The binder covers an exposed β-strand edge on its target, a cytoplasmic cystatin from mites and ticks (Acari), along with the adjoining face of the sheet and the nearby N-terminus. This surface offers backbone groups for strand pairing and a patch of aromatic and aliphatic side chains bordered by lysines. All structures and binding outcomes described here are computed predictions, not measurements.

Target sequence: MFASQVRPEVESRAGKTFAEFTPLKYKTQLVNGVNYFIKVRVGADQHIHIRAHKAFSGEVTFSAHQEDKSLEDEIVHFQ

Starting minibinder, 70 residues: SLSLDELAEMRFDIMQEVRGLSVPVAMAKFRRFAEEKRAAAGGKYSFDYGETEDKNGEPVFWMEIELLPQ

Structure prediction before any mutation:
Amino acid sequence: MFASQVRPEVESRAGKTFAEFTPLKYKTQLVNGVNYFIKVRVGADQHIHIRAHKAFSGEVTFSAHQEDKSLEDEIVHFQ
Amino acid sequence: SLSLDELAEMRFDIMQEVRGLSVPVAMAKFRRFAEEKRAAAGGKYSFDYGETEDKNGEPVFWMEIELLPQ
Repeated sequence: MFASQVRPEVESRAGKTFAEFTPLKYKTQLVNGVNYFIKVRVGADQHIHIRAHKAFSGEVTFSAHQEDKSLEDEIVHFQ
Repeated sequence: SLSLDELAEMRFDIMQEVRGLSVPVAMAKFRRFAEEKRAAAGGKYSFDYGETEDKNGEPVFWMEIELLPQ
């Protein structure tokens, strides 16, 4: 499962262990592989957005995340 | 039932399939994918898709899948 593949690195970079890690929305782009921007529920009314890339070889790379997102926050392109 | 994570894996396949195709052909494939997976998932997800351009004017295909309120 894609979200579970990146969860350890996300938690490492965030410096915390999330109580929940439930993907709610994927936004993808075809860019020499696929860029994934993912809205993930990590607790009650607690969300993050994750950017990752899956190469055509199948390799998954975590790029960045944004914390303190609401369910209603739009996923925007971020670095 | 299909999870959002499983749909993301299937979406990776369709994104590979449309690589190098014209905009109309890619949009037709995305439309079929959305119709099939929406039906297969019992309508619990919304699908949206389209194209934009990169810095060189080349098409960039995109797709969004979201779990609808239960």

In the starting model, the binder's second strand pairs with the target's edge: Phe61, Met63, Ile65 and Leu67 form backbone hydrogen bonds with target Leu30, Thr28, Tyr26 and Leu24, respectively. The binder's first helix lies across the neighboring face. Every mutation is made in the binder, and each mutant is built on and compared with the incumbent, the best design so far.

The first mutant combines Leu4Glu and Phe61Thr. Leu4, in the first helix, rests against target Pro23, Leu24, Lys25 and Tyr26, while Phe61 covers target Leu30. In simulations of the complex, this mutant is predicted to bind less favorably than the starting design. It has no reliable bound arrangement. Both mutations put polar groups at nonpolar contacts, so either could be responsible.

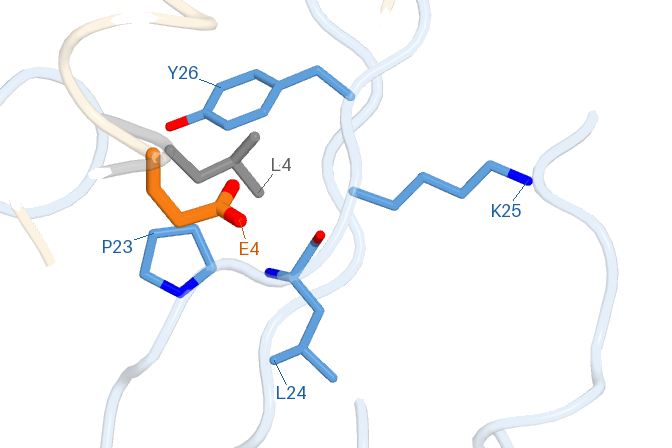
Leu4Glu beside target Pro23, Leu24, Lys25 and Tyr26, with the old side chain gray, the new one orange and the target residues blue. These views use one predicted model apiece and draw its polar contacts as dashes; a bond that most other predictions lack is treated as absent in the text.

Ala8Leu is paired with Glu66Ile. Ala8 sits in the helix against target Tyr26 and hydrogen-bonds through its backbone to target Tyr36, and Glu66, on the strand, forms a salt bridge with target Lys25. The predicted result is a regression from the incumbent. The binder's placement is uncertain, but crowding by the larger leucine and loss of the charge pair are both plausible causes.

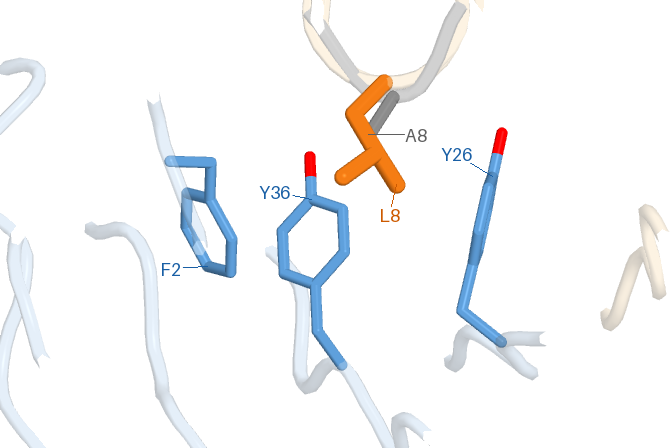
Ala8Leu with target Phe2, Tyr26 and Tyr36.

Glu9Asp shortens a helix residue that forms a salt bridge with target Lys54, and the accompanying Val25Glu alters a second-helix position with no lasting target contact. With these mutations, the modelled hold on the target tightens, and the mutant becomes the incumbent. Asp9 only grazes target Met1 and Phe2, and Glu25 stays off the interface, so the contacts do not explain the gain.

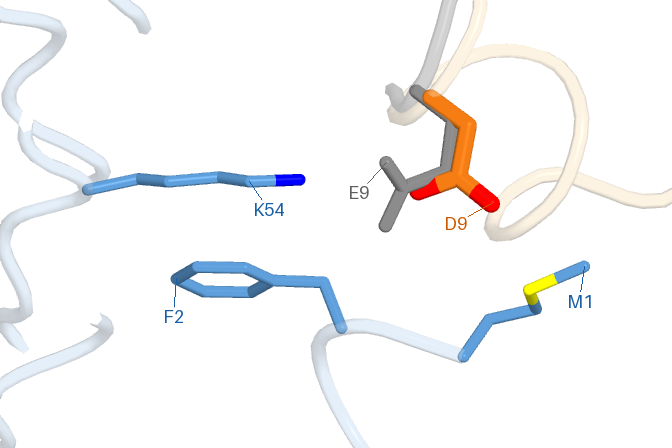
Glu9Asp with target Met1, Phe2 and Lys54.

Val60Ala and Glu64Pro both fall on the pairing strand. Val60 brushes target Gln29, Leu30 and Val31, while Glu64 forms salt bridges with target Lys25 and Lys27. Together the mutations are predicted to make the binder far less potent at binding than the incumbent. No dependable complex emerges. Proline removes the charge and suits β-strands poorly, although this pair does not reveal its share of the loss.

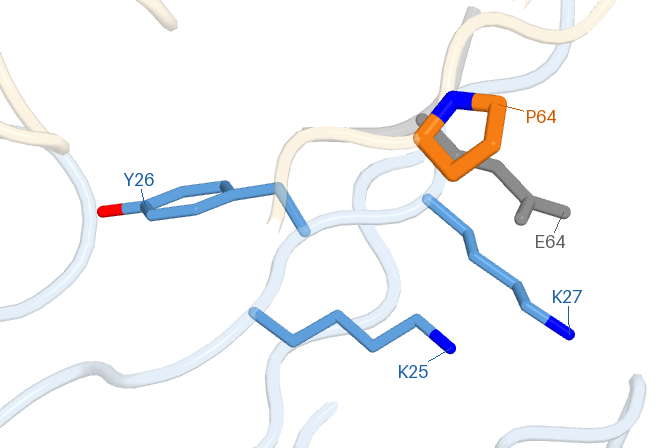
Glu64Pro with target Lys25, Tyr26 and Lys27.

Val18Thr changes a helix residue in light contact with target Leu30, and Glu66Asp shortens the partner of target Lys25. Taken together, they appear to disfavor binding in the model. Asp66 keeps the salt bridge, but Thr18 has no persistent contact. Along the helix, Ala8 gains contact with target Tyr36, while Arg11, Met15 and Gln16 lose target Tyr26, Gln29 and Phe56, respectively, suggesting a less favorable seating.

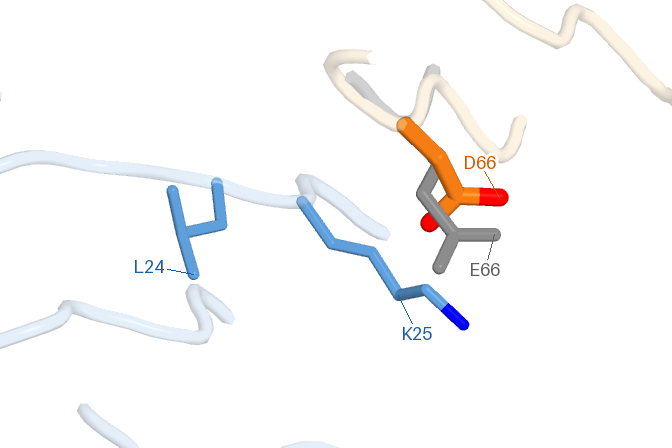
Glu66Asp with target Leu24 and Lys25.

Ala8Gly and Arg19Ala trim the helix residue against target Tyr26 and a loop residue against target Phe56. The prediction leaves the binder holding about as tightly as before, and the incumbent stays. Gly8 just reaches target Tyr36, and Ala19 skims target Leu30 and Phe56. Binder Phe12 now meets Phe56, which may offset the lost packing.

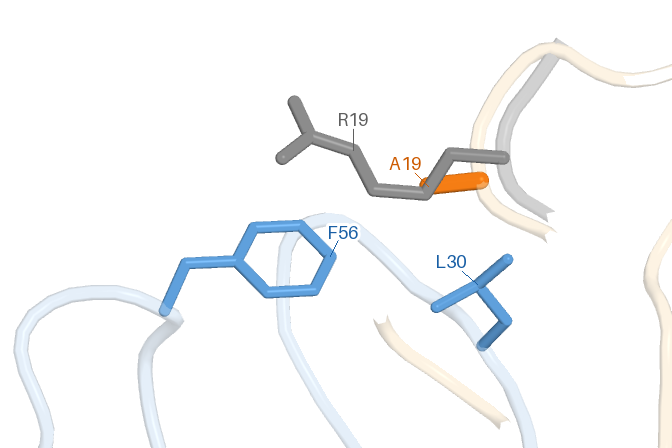
Arg19Ala with target Leu30 and Phe56.

Asp9Met is combined with Val18Thr, replacing residues that lightly touch the target's N-terminus and Leu30, respectively. In the simulated complex, the mutant is predicted to bind less favorably than the incumbent. Its contacts cannot be assigned reliably. Both mutants containing Thr18 have fared worse, but neither isolates that mutation.

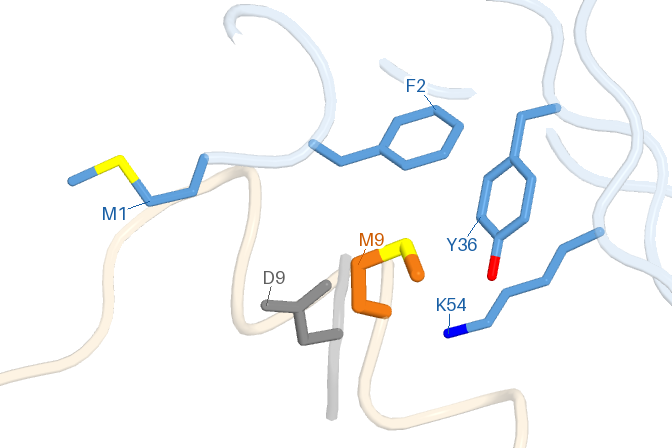
Asp9Met with target Met1, Phe2, Tyr36 and Lys54.

Asp5Glu comes with Glu64Arg. Asp5, early in the helix, touches target Met1 and hydrogen-bonds to target Tyr26, while Glu64 pairs with target Lys25 and Lys27. The computed outcome is a large regression, without a well-defined complex. Arginine beside two lysines probably causes repulsion, and the longer Glu5 may also misplace a hydrogen bond.

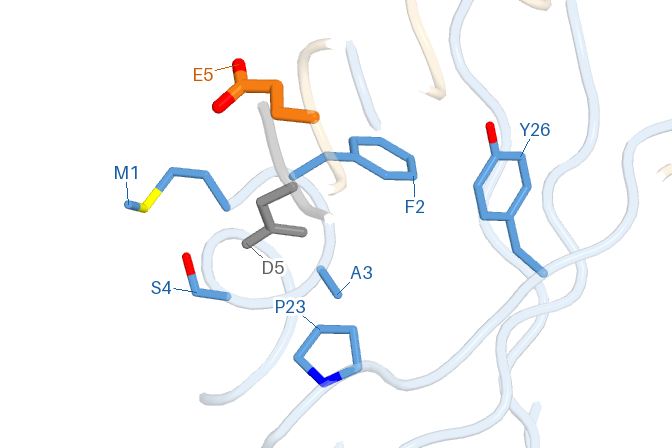
Asp5Glu with target Met1, Phe2, Ala3, Ser4, Pro23 and Tyr26.

Asp9Glu restores the original residue near target Met1 and Phe2, while Glu17Ala removes a helix charge that has no steady target partner. With this pair, the predicted hold loosens sharply, and the binder's position is unresolved. The reversion may undo the earlier gain, but the starting design docks with Glu9, so the contacts leave the size of the loss unexplained.

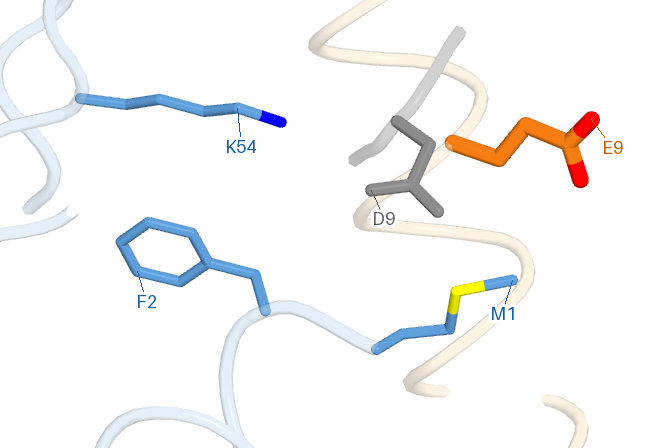
Asp9Glu, overlaid on the earlier design's pose, with target Met1, Phe2 and Lys54.

Val60Ala is next tested alone, at the strand position that brushes target Gln29, Leu30 and Val31. It is expected to render the binder much less potent at binding, and it yields no trustworthy complex. Such light contacts hardly account for this, so the β-branched valine may instead support the strand's shape. The earlier loss with Val60Ala and Glu64Pro therefore need not come from proline.

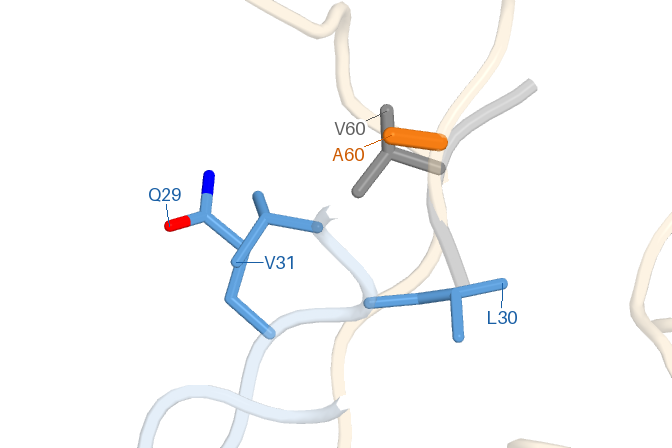
Val60Ala with target Gln29, Leu30 and Val31.

Glu64Tyr replaces the acidic partner of target Lys25 and Lys27 with a neutral aromatic residue. On its own, it appears to disfavor binding strongly in the prediction. No reliable placement is found. The likely reason is that this lysine-rich stretch needs a negative charge opposite it.

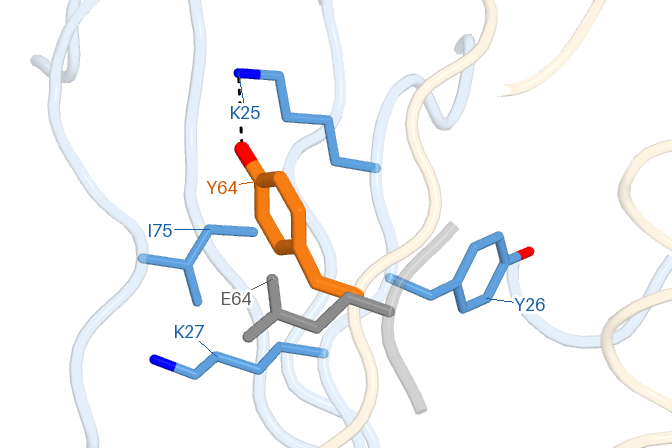
Glu64Tyr with target Lys25, Tyr26, Lys27 and Ile75.

Phe12Ile and Phe61Leu exchange two rings for branched aliphatic groups. Phe12 lies against target Val34, Lys54 and Ala55, and Phe61 against target Leu30. By the model's estimate, the binder holds roughly as tightly, and neither mutation is kept. Ile12 contacts target Val34 and Phe56, and Leu61 preserves both the packing and the backbone bond with Leu30. Nonpolar bulk seems to matter more here than aromaticity.

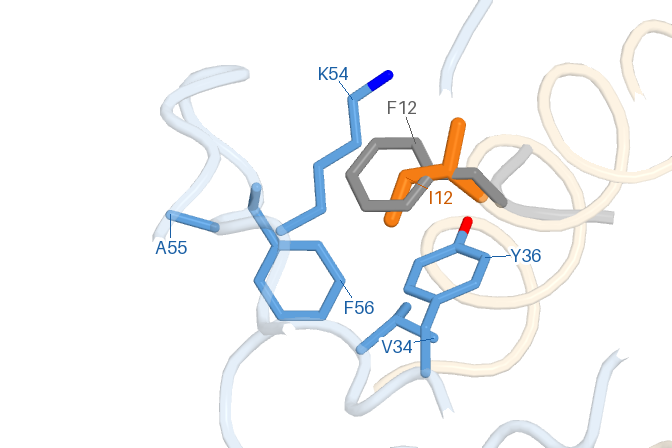
Phe12Ile with target Val34, Tyr36, Lys54, Ala55 and Phe56.

Phe61Met alone changes the side chain covering target Leu30. In simulations, this mutant is predicted to bind less favorably than the incumbent and has no dependable docking geometry. Since leucine is tolerated in the preceding pair, flexible, unbranched methionine may lack the shape this contact needs.

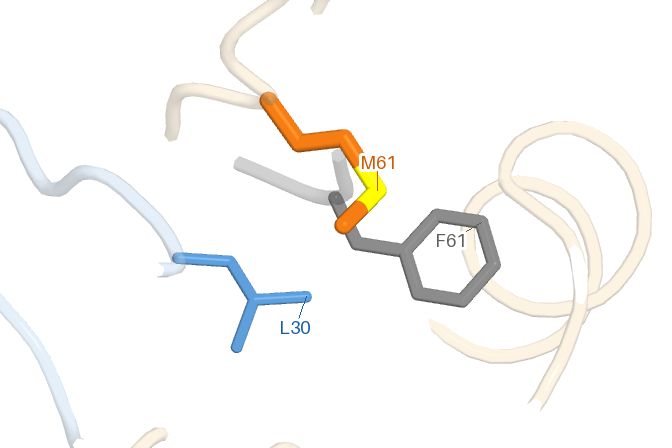
Phe61Met with target Leu30.

Arg11Met removes the charge from a helix residue lying against target Tyr26 and Thr28. The computed result is a large improvement, and this mutant becomes the incumbent. Met11 keeps both contacts. Binder Leu4 shifts from target Leu24 toward Phe2 and Ala3 and gains a backbone hydrogen bond to target Tyr26, which loses its bond to Asp5 and its packing with Ala8. Methionine probably supplies arginine's nonpolar reach without burying a positive charge near a lysine-bearing strand.

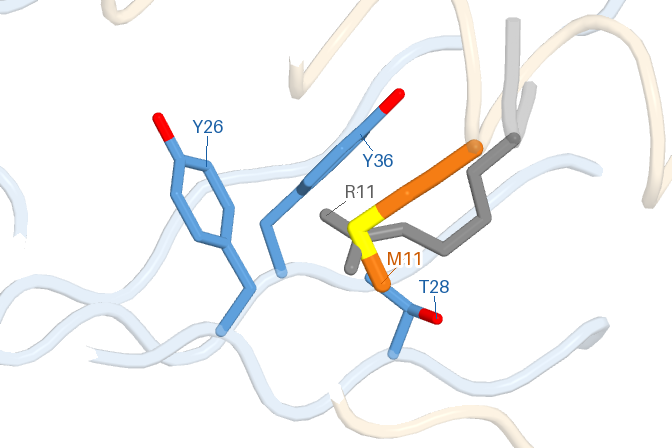
Arg11Met with target Tyr26, Thr28 and Tyr36.

Ser3Asp and Ile65Leu both lie near target Tyr26, which Ser3 grazes from a loop and Ile65 pairs with through the backbone. With these mutations, the modelled hold loosens. Asp3 makes no stable contact, and Leu65 keeps the backbone bond. Leucine's lower strand preference may contribute, but the contacts give no clear cause.

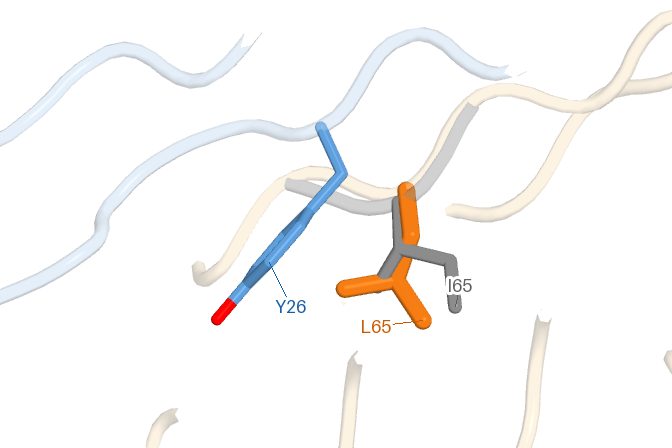
Ile65Leu with target Tyr26.

Glu64Ala and Ile65Gly shrink adjacent strand residues. In this incumbent, Glu64 forms a salt bridge with target Lys27, and Ile65 pairs with target Tyr26. The mutant is predicted to be far less potent at binding. Ala64 still touches Lys27 and Gly65 retains the backbone bond, but the salt bridge is gone. That loss and glycine's flexibility are both likely contributors.

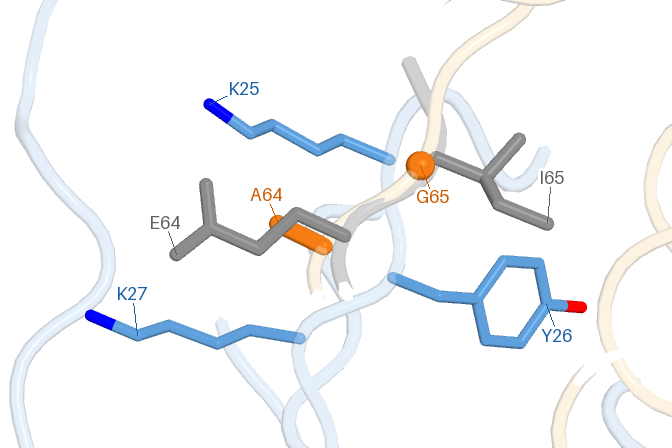
Glu64Ala and Ile65Gly with target Lys25, Tyr26 and Lys27.

Lys37Gly alters a second-helix residue with no regular target contact, and Glu64Asp shortens the acid facing target Lys27. Taken together, they appear to favor binding in the model, and both are kept. Asp64 maintains the salt bridge. Binder Leu4 returns to target Leu24, and Asp5 and Ala8 regain their contacts with target Tyr26. The shorter acid may seat the binder better, although neither mutation can be credited separately.

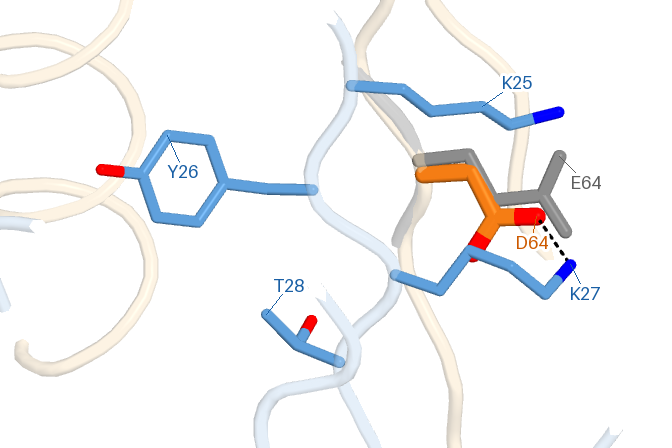
Glu64Asp with target Lys25, Tyr26, Lys27 and Thr28.

This mutant is the best design overall, carrying Glu9Asp, Arg11Met, Val25Glu, Lys37Gly and Glu64Asp. It is predicted to bind far better than the starting design, and its interface is modelled with confidence. In it, Asp9 forms a salt bridge with target Lys54 and a hydrogen bond to the backbone of target Met1.

Final sequence: SLSLDELADMMFDIMQEVRGLSVPEAMAKFRRFAEEGRAAAGGKYSFDYGETEDKNGEPVFWMDIELLPQ

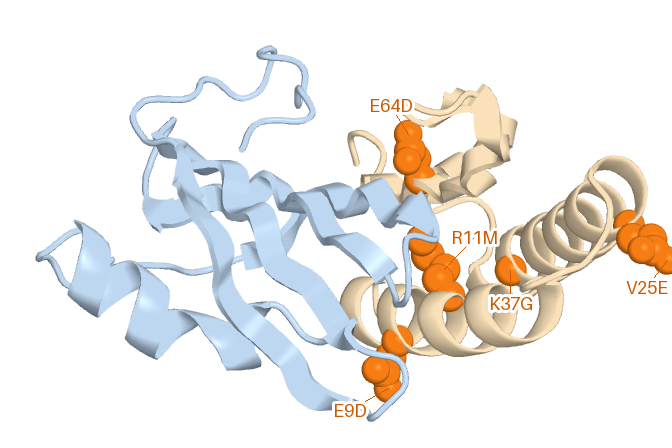
The final complex, with the target pale blue, the binder pale orange and the side chains that differ from the start shown as orange spheres.

Against this target, the predictions favor a binder strand whose positions 61, 63, 65 and 67 pair with the edge running from target Leu24 to Leu30. That strand does best with valine at 60, phenylalanine or possibly leucine at 61, and probably isoleucine at 65. Acids at 64 and 66 face target Lys27 and Lys25, with the stronger evidence for position 64.

On the binder's helix, the predictions favor nonpolar side chains at 4, 11, 12 and 15 over the patch formed by target Tyr26, Thr28, Leu30, Val34 and Phe56, with methionine at 11 giving the clearest single gain. A small residue at 8 and aspartates at 5 and 9 also fit, though that evidence comes from paired mutations. The models argue against removing the acid at 64, shrinking Val60 or placing methionine at 61, and more tentatively against polar residues at 4 and 61, bulk at 8, and glycine or proline in the pairing strand.